# Fitting a minibinder to a RelE/ParE family toxin

The chemical problem at this site is its mixed surface. Nonpolar helical side chains lie among lysines, arginines and a glutamate, and a neighboring strand offers backbone hydrogen-bonding groups. A binder has to cover greasy surface without stranding polar groups away from water. The target is a type II toxin-antitoxin system RelE/ParE family toxin from Labrys, and the binder is an 83-residue miniprotein. Every structure, gain, loss and neutral effect described here is a computational estimate rather than a measurement.

Target sequence: MTTRYEIFFRLNARSDLLSIYKHIAKAVAPKTAGSFVLGIEEFCRGLTQFPQRGIVRPGMRPGTRLAFYRRQVTISYFIDEENKRIVILEILGKGRDFEAALGIKNKNG

Starting binder: MKRKLKIYKVRIKSTGHEVYVIGYKENGKYYLFLIDFEKGTLKSYEENSDSPPTLEEAIKSMMKSFDVPADDLEIEFLEEVED

Folding the sequences together gives this model.
Amino acid sequence: MTTRYEIFFRLNARSDLLSIYKHIAKAVAPKTAGSFVLGIEEFCRGLTQFPQRGIVRPGMRPGTRLAFYRRQVTISYFIDEENKRIVILEILGKGRDFEAALGIKNKNG
Amino acid sequence: MKRKLKIYKVRIKSTGHEVYVIGYKENGKYYLFLIDFEKGTLKSYEENSDSPPTLEEAIKSMMKSFDVPADDLEIEFLEEVED
Repeated sequence: MTTRYEIFFRLNARSDLLSIYKHIAKAVAPKTAGSFVLGIEEFCRGLTQFPQRGIVRPGMRPGTRLAFYRRQVTISYFIDEENKRIVILEILGKGRDFEAALGIKNKNG
Repeated sequence: MKRKLKIYKVRIKSTGHEVYVIGYKENGKYYLFLIDFEKGTLKSYEENSDSPPTLEEAIKSMMKSFDVPADDLEIEFLEEVED
């Protein structure tokens, strides 16, 4: 039986996602940026199917989990069981990480 | 990739609900990327041709496809991002 959760983006996560879009759109193309950001959203939405799949690490605030999209984007979130929401707290990545994920010549060792 | 992205805030007047829309035109097509942070929904939308004639009209068309009539919208141009 699957518990139904909704995705909720907190303020910082919203700002992060817009910044990722702007960065990729400028570095590559708007269509590429849209596809990448849509992929992040679809990944976040997929968390509703298995909310506990994220990694809990020492040193994080209690309840915070990390999930990784395409090894370039770290998504921090927590599960709000009271309201049945997966609350996306931050969406973090670096410009070079996005460029590598999109096939731009960025040869990081 | 020499295009100007326009960012709009679109408010549904009847509910106060706000979404962000990023749009551009390329080769006779309008490309819109809608971000609904309140509901956690993101959508891409594209519309062919010379109709609608502007990005704002394309936004109205997209929102109508989500059952939000144009007269229930406030469309605010926020910024243009050049690359």

Each round makes substitutions in the template, meaning the best design so far.

## The binder's sheet and the target's helices

Round 1 makes F33L in the binder's third strand. The starting design has no reliable docking position, so Phe33 has no contacts to assign. The substitution yields a binder predicted to grip the target far more firmly. Leu33 rests against target Tyr21 and Leu38, and the smaller, branched side chain probably fits this nonpolar surface more easily than a rigid ring. F33L enters the template.

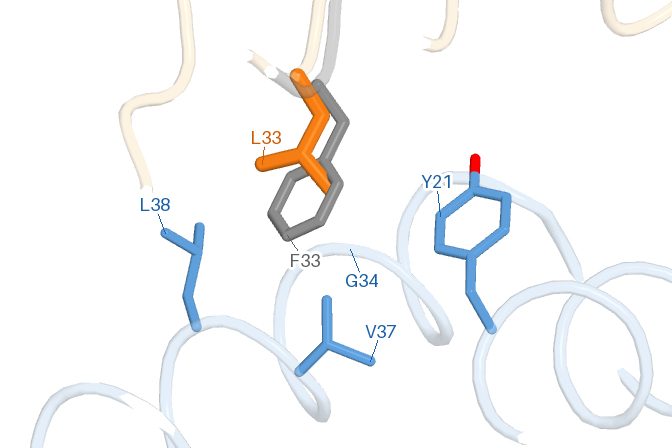
F33L with target Tyr21, Gly34, Val37 and Leu38, showing the old side chain in gray, the new one in orange and target residues in blue. These views use one predicted model apiece and draw its polar contacts as dashes; the text goes by what most predictions agree on, which may be fewer bonds.

Round 2 tries V81T in the fifth strand, where binder Val81 leans on target Lys22. Compared with the template, it produces much looser predicted binding, and the binder can no longer be placed reliably. Threonine swaps a methyl for a hydroxyl, which may be a poor partner for the hydrocarbon stretch of lysine. Val81 stays.

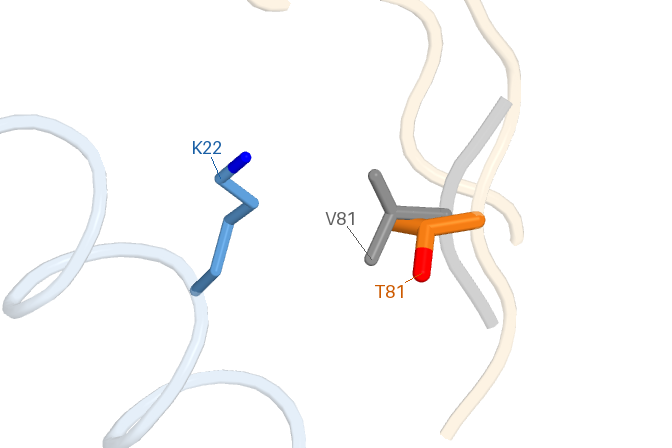
V81T beside target Lys22, with the variant laid onto the earlier design's pose.

Round 3 makes L5I in the first strand, where binder Leu5 touches target Pro30. In the model, this appears to boost binding. Ile5 touches the same proline, so the contacts do not explain the gain, although isoleucine's preference for strands may help. L5I is carried forward.

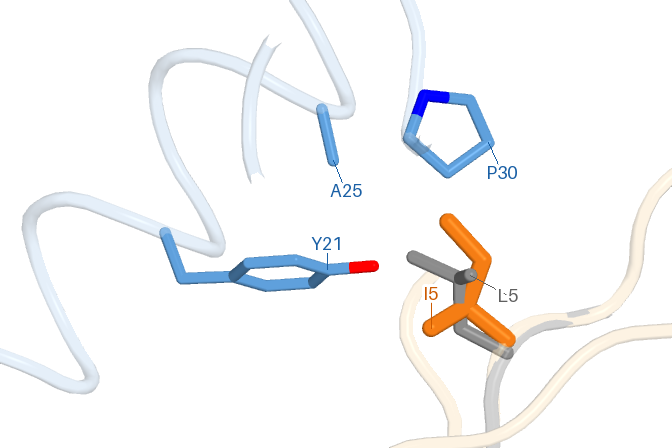
L5I with target Tyr21, Ala25 and Pro30.

## The loop and the fourth strand

Round 4 tries F37Y in a binder loop. Phe37 nestles among target Phe9, Arg14, Leu17 and Leu18, and its backbone hydrogen-bonds to that of Phe9. The resulting binder is expected to hold the target far less firmly than the template does.

Tyr37 keeps the backbone bond and the packing with Phe9 and Arg14, but leaves both leucines. New hydrogen bonds run from Tyr37 to the backbone of target Arg14, and from binder Tyr24 to that of target Lys31. These apparently cannot repay the lost nonpolar packing, and Phe37 is retained.

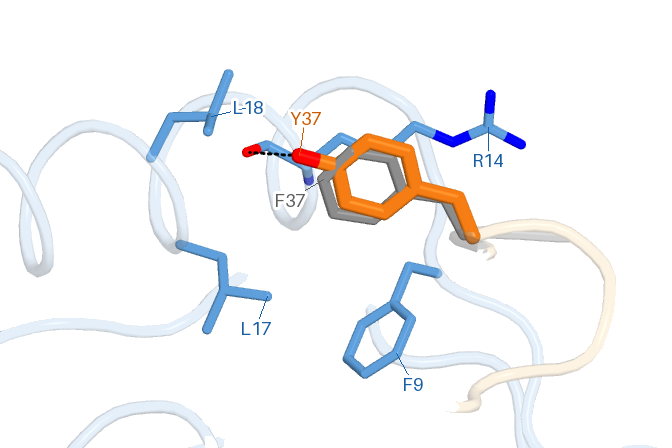
F37Y with target Phe9, Arg14, Leu17 and Leu18.

Round 5 makes E38D next door, where binder Glu38 lies against target Phe8. This produces much looser computed binding than the template. Asp38 forms a salt bridge with target Arg14 instead of covering Phe8, and binder Gly40 loses its backbone hydrogen bond to target Ile7. The charge is unchanged, so glutamate's extra methylene may be what helps seat the loop along the target's strand. The template keeps Glu38.

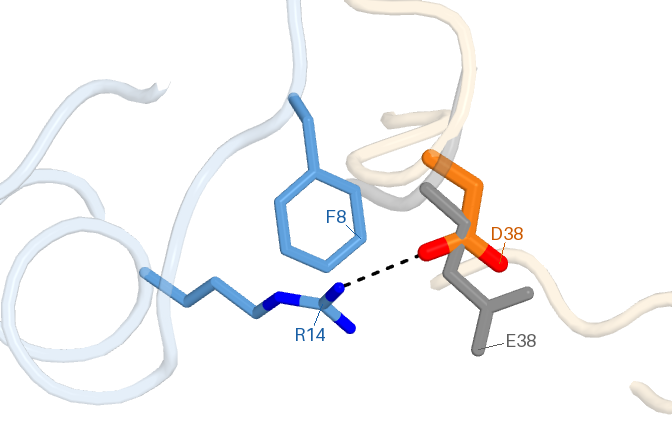
E38D with target Phe8 and Arg14.

Round 6 tries L42R in the fourth strand, where binder Leu42 contacts target Leu17, Val37, Leu38 and Glu41. The prediction is that it compromises binding.

Arg42 finds no lasting partner, and the neighborhood shifts. Binder Thr41 now touches Leu38 and bonds through its backbone to Glu41, while the backbone of binder Phe37 bonds to target Arg45. Phe37 gives up its bond to target Phe9 and its contact with Leu18, and binder Glu38 leaves target Phe8. A charged group probably suits this largely nonpolar patch poorly, so Leu42 remains.

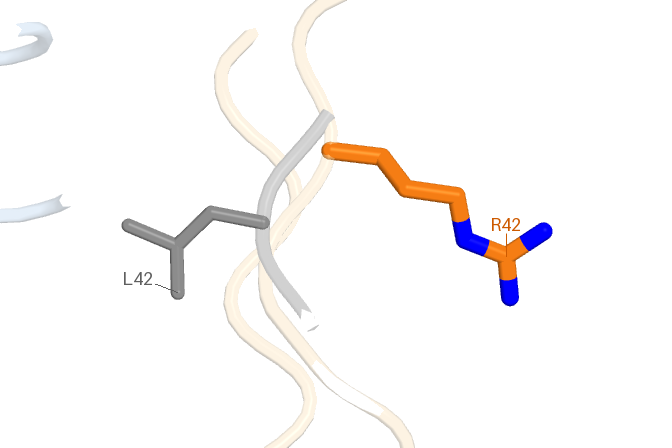
L42R, with the old binder laid onto the new pose and no target residue close enough to draw.

## Around the target's Pro30

Round 7 combines Y24L and L33N. Binder Tyr24, in the second strand, touches target Pro30, while Leu33 meets target Tyr21 and Leu38. The pair yields a binder modelled to grip far less firmly than the template, with no dependable bound arrangement. Putting a polar amide against nonpolar residues is a plausible cause, but so is taking the aromatic ring off the proline. Neither substitution is kept.

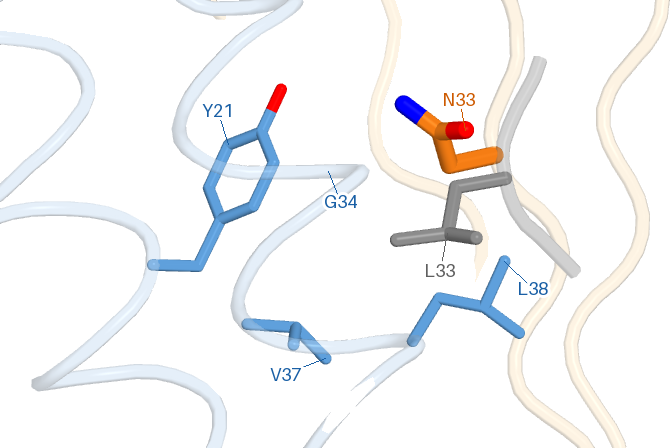
L33N with target Tyr21, Gly34, Val37 and Leu38.

Round 8 pairs R3I in the first strand with D83N at the binder's C-terminus. Arg3 rests on target Pro30, and Asp83 has no consistent contact. Together they produce tighter predicted binding than the template.

Ile3 still meets Pro30. Asn83 now touches it too, and hydrogen-bonds to the backbone of target Ala25, Lys26 and Val28. Unlike aspartate, asparagine can donate hydrogen bonds to the carbonyls exposed at a helix end. That may explain the gain, though Ile3 could also contribute. Both join the template.

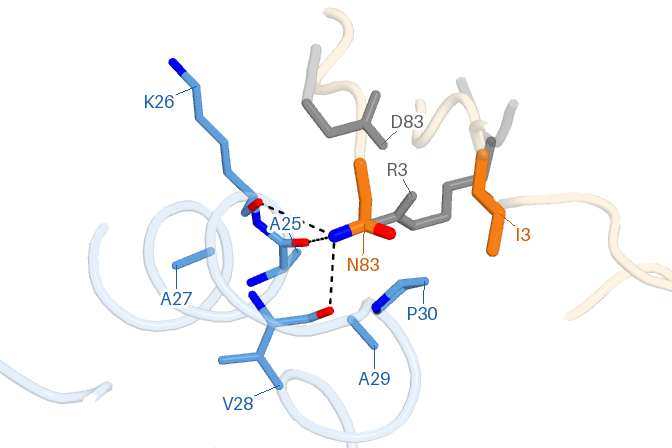
D83N and R3I with the target stretch from Ala25 to Pro30.

## Along the target's strand

Round 9 makes G40M in the fourth strand. The backbone of binder Gly40 hydrogen-bonds to target Arg45 and to the backbone of target Ile7. In the model, the substitution appears to weaken binding. Met40 packs against target Ile7, Phe9 and Glu41, but glycine's bonds are gone. So are the Phe37 backbone bond to target Phe9, the Glu38 contact with target Phe8 and the Leu33 contact with target Leu38. Making room for a side chain probably displaces the loop. Gly40 stays.

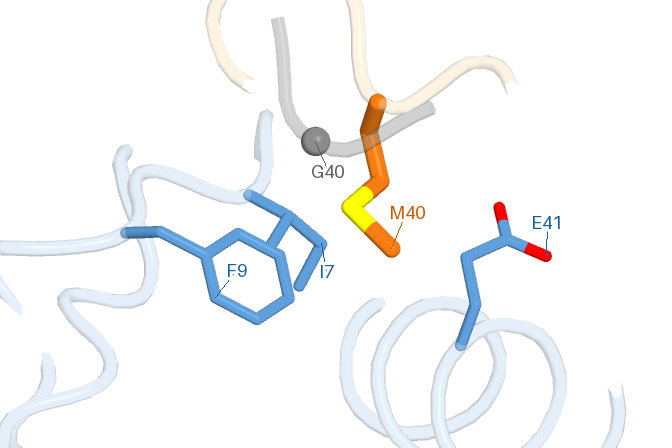
G40M with target Ile7, Phe9 and Glu41.

Round 10 tries E38W, replacing the binder glutamate that lies on target Phe8. It yields a binder predicted to grip much less firmly than the template. Trp38 makes no persistent contact, the backbone bonds to target Ile7 and Phe9 disappear, and binder Phe37 leaves target Leu18. An aromatic partner for Phe8 is reasonable in principle, but the bulky indole seems not to fit with the loop seated. The template is unchanged.

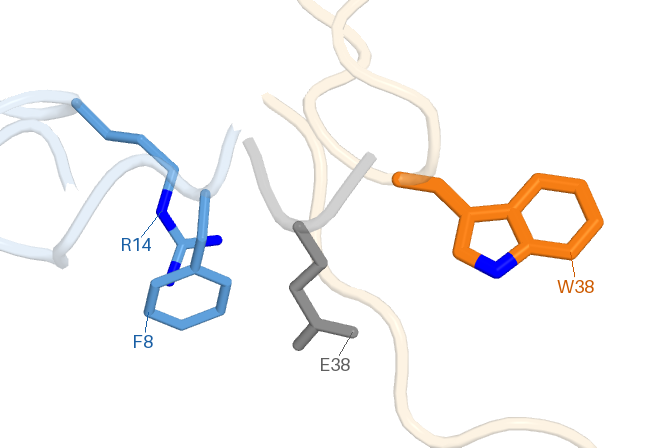
E38W with target Phe8 and Arg14.

Round 11 makes G40D, at the binder glycine bonded to target Ile7 and Arg45. Computed binding is far looser than the template's.

Asp40 touches Ile7, keeps the backbone bond to Arg45 and adds a salt bridge with it, but also sits near the negative charge of target Glu41. The backbone bonds to target Ile7 and Phe9 are lost, as is the loop's packing against target Phe8 and Leu18. As with methionine, a side chain here likely disrupts backbone pairing, and repulsion may add to the cost. G40D is dropped.

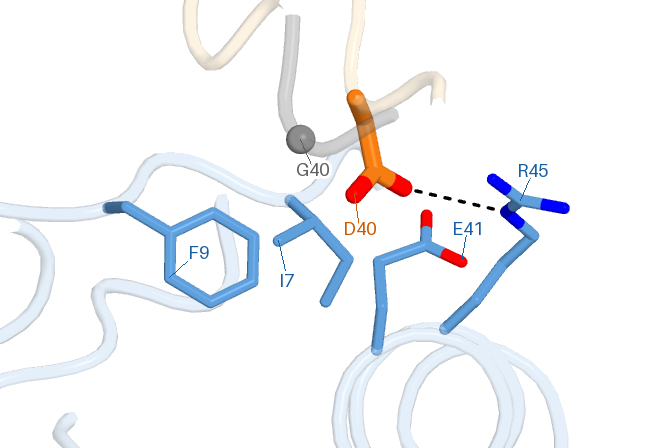
G40D with target Ile7, Phe9, Glu41 and Arg45.

Round 12 combines Y24M and E38L, at binder residues that touch target Pro30 and Phe8, respectively. The pair appears to compromise predicted binding severely. Met24 still meets Pro30, and binder Ile22 picks up target Leu18. However, Leu38 only grazes Phe8, and binder Phe37 loses both Leu18 and its backbone bond to target Phe9. The disturbed loop resembles earlier changes at position 38, although Met24 may share the blame. Neither is adopted.

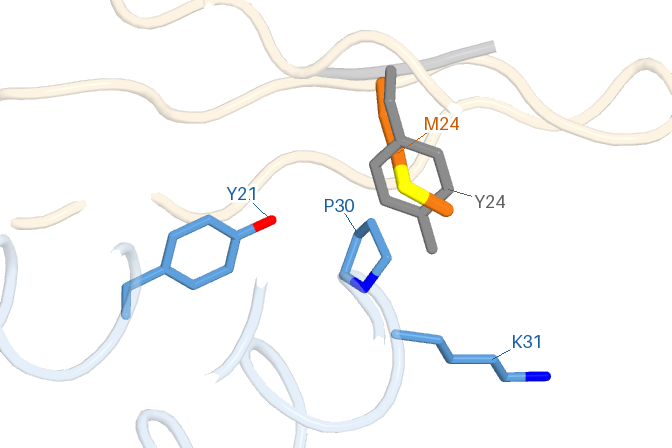
Y24M with target Tyr21, Pro30 and Lys31.

## The helical face and its rim

Round 13 makes L33G, removing the binder side chain that meets target Tyr21 and Leu38. The result is expected to grip far less firmly than the template. Gly33 has no stable contact, and the binder loses its backbone bonds to target Ile7 and Phe9 and its packing against Phe8. Binder Ile5 gains target Ala25, and the Leu42 backbone bonds to target Glu41. These scattered changes suggest that Leu33 helps position the whole sheet, and it is retained.

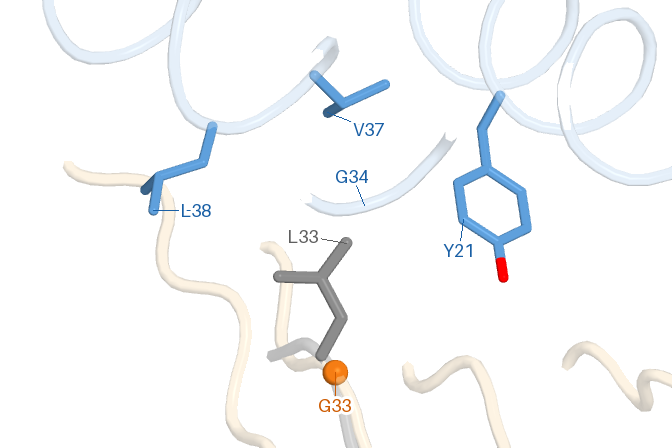
L33G with target Tyr21, Gly34, Val37 and Leu38.

Round 14 tries E82Y in the fifth strand, where binder Glu82 only brushes target Lys26. It produces predicted binding about equivalent to the template's. Tyr82 is just as peripheral, and binder Asn83 loses its bond to the Lys26 backbone without evident cost. Position 82 probably contributes little, and Glu82 stays.

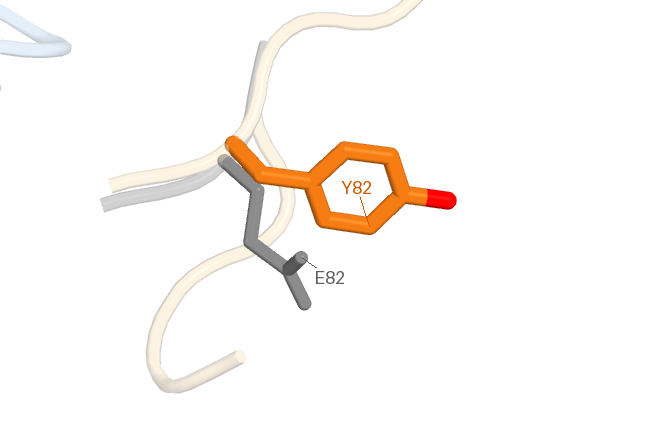
E82Y, with no target residue close enough to draw.

Round 15 makes I3R and L33F, restoring two starting residues. Binder Ile3 touches target Pro30, and Leu33 touches target Tyr21 and Leu38. In the model, this appears to weaken binding greatly.

Arg3 keeps Pro30, but Phe33 sits on target Gly34 and Val37 instead. Binder Ile5 loses its contact with Tyr21, and the loop loses target Phe8 and its backbone bond to Phe9. Round 1 suggests that the ring is a cause, perhaps by shifting the sheet, but this round cannot separate the two substitutions. Both are discarded.

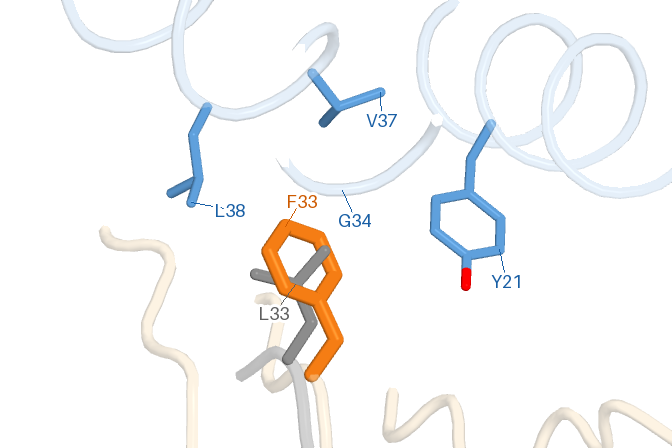
L33F with target Tyr21, Gly34, Val37 and Leu38.

Round 16 tries V81I, at the binder valine resting on target Lys22. It yields a binder computed to grip about as firmly as the template. Ile81 keeps Lys22 and also reaches target Lys26. Taken with the threonine result, this suggests that nonpolar character matters more here than a little extra size. The template retains Val81.

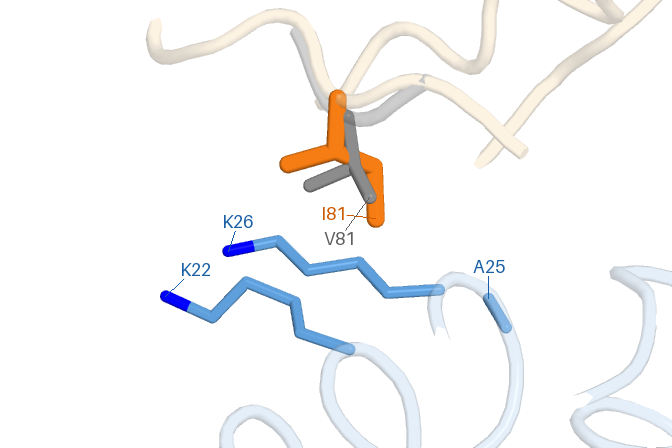
V81I with target Lys22, Ala25 and Lys26.

Round 17 combines I5Y and L33P. In the current template, Ile5 contacts target Tyr21 and Pro30, and Leu33 contacts target Tyr21 and Leu38. The pair produces far looser predicted binding, and no trustworthy placement emerges. Proline lacks a backbone NH and could distort the third strand, while tyrosine could crowd the first. Their effects cannot be told apart, and neither is kept.

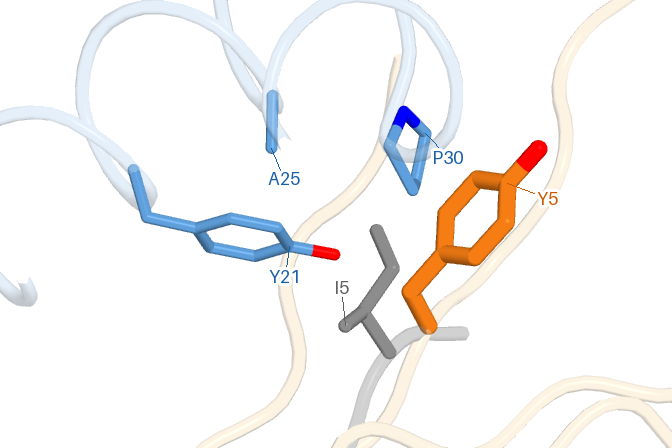
I5Y with target Tyr21, Ala25 and Pro30.

Round 18 makes T41Q in the fourth strand, where binder Thr41 lightly touches target Glu41 and Arg45. Computationally, it appears to be neutral. Gln41 skims the same residues, so its longer amide seems to find nothing useful to hold. Thr41 stays.

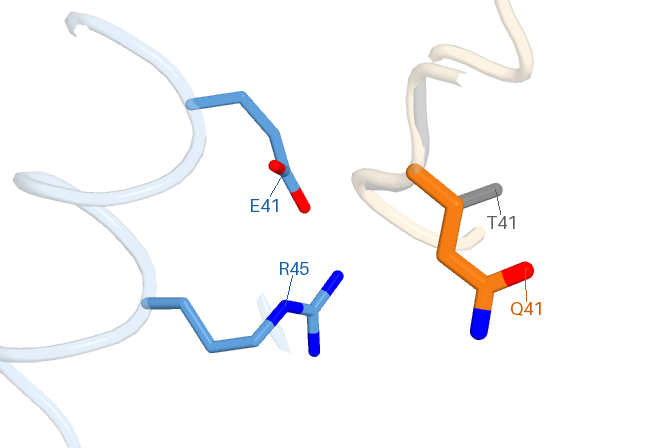
T41Q with target Glu41 and Arg45.

Round 19 pairs I22F with L42Y. Binder Ile22, in the second strand, touches target Tyr21, while Leu42 sits among target Leu17, Val37, Leu38 and Glu41. The resulting binder is predicted to grip far less firmly than the template.

Phe22 keeps Tyr21 and adds target Leu18, but Tyr42 makes only glancing contact with target Leu38, Glu41 and Arg45. Binder Leu33 loses Leu38, and the loop loses target Phe8 and its backbone bond to Phe9. Tyrosine may be too large or polar for leucine's place, though Phe22 could also shift the sheet. Neither is carried forward.

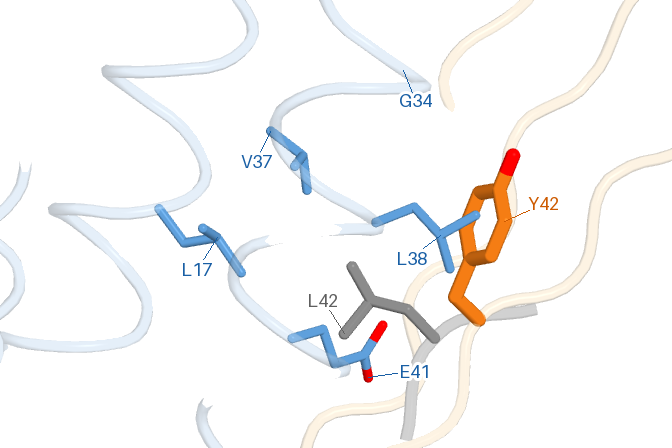
L42Y with target Leu17, Gly34, Val37, Leu38 and Glu41.

## The whole interface

The best design overall is the template from round 8, carrying R3I, L5I, L33 in place of the original phenylalanine (F33L), and D83N. It is predicted to bind far better than the start, with a confidently modelled interface.

Final binder: MKIKIKIYKVRIKSTGHEVYVIGYKENGKYYLLLIDFEKGTLKSYEENSDSPPTLEEAIKSMMKSFDVPADDLEIEFLEEVEN

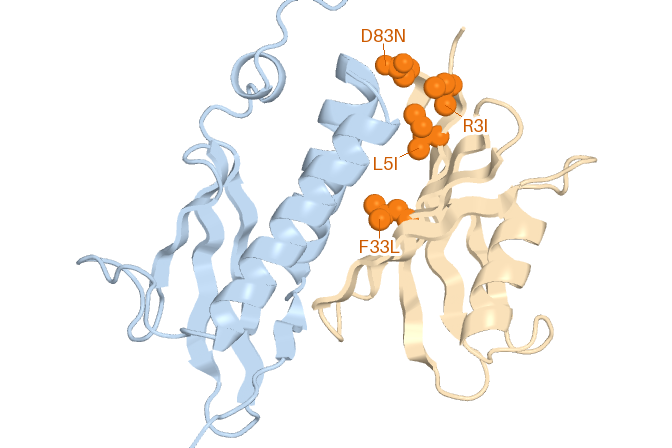
The final complex, with the target in pale blue, the binder in pale orange and the side chains changed by R3I, L5I, F33L and D83N as orange spheres.

Against the target's helices, the predictions favor medium-sized nonpolar side chains: binder Leu33 on target Tyr21 and Leu38, and binder Leu42 among target Leu17, Val37 and Leu38. Along the target's strand, they favor phenylalanine at binder position 37, glutamate at 38 and glycine at 40, a combination that preserves backbone pairing with target Ile7 and Phe9.

At the other end, the favored design surrounds target Pro30 with binder Ile3, Ile5, Tyr24 and Asn83, and the asparagine also bonds to nearby target backbone. Binder position 81 should be nonpolar, either valine or isoleucine, against target Lys22, which also meets binder Ile7 and forms a salt bridge with binder Glu79. Binder positions 41 and 82 each tolerate the one substitution tried.

The predictions argue against a ring or a missing side chain at binder position 33, an added hydroxyl at 37 or 81, a side chain at 40, and arginine at 42. They also discourage chasing a new salt bridge or hydrogen bond when it costs the existing nonpolar fit or backbone pairing.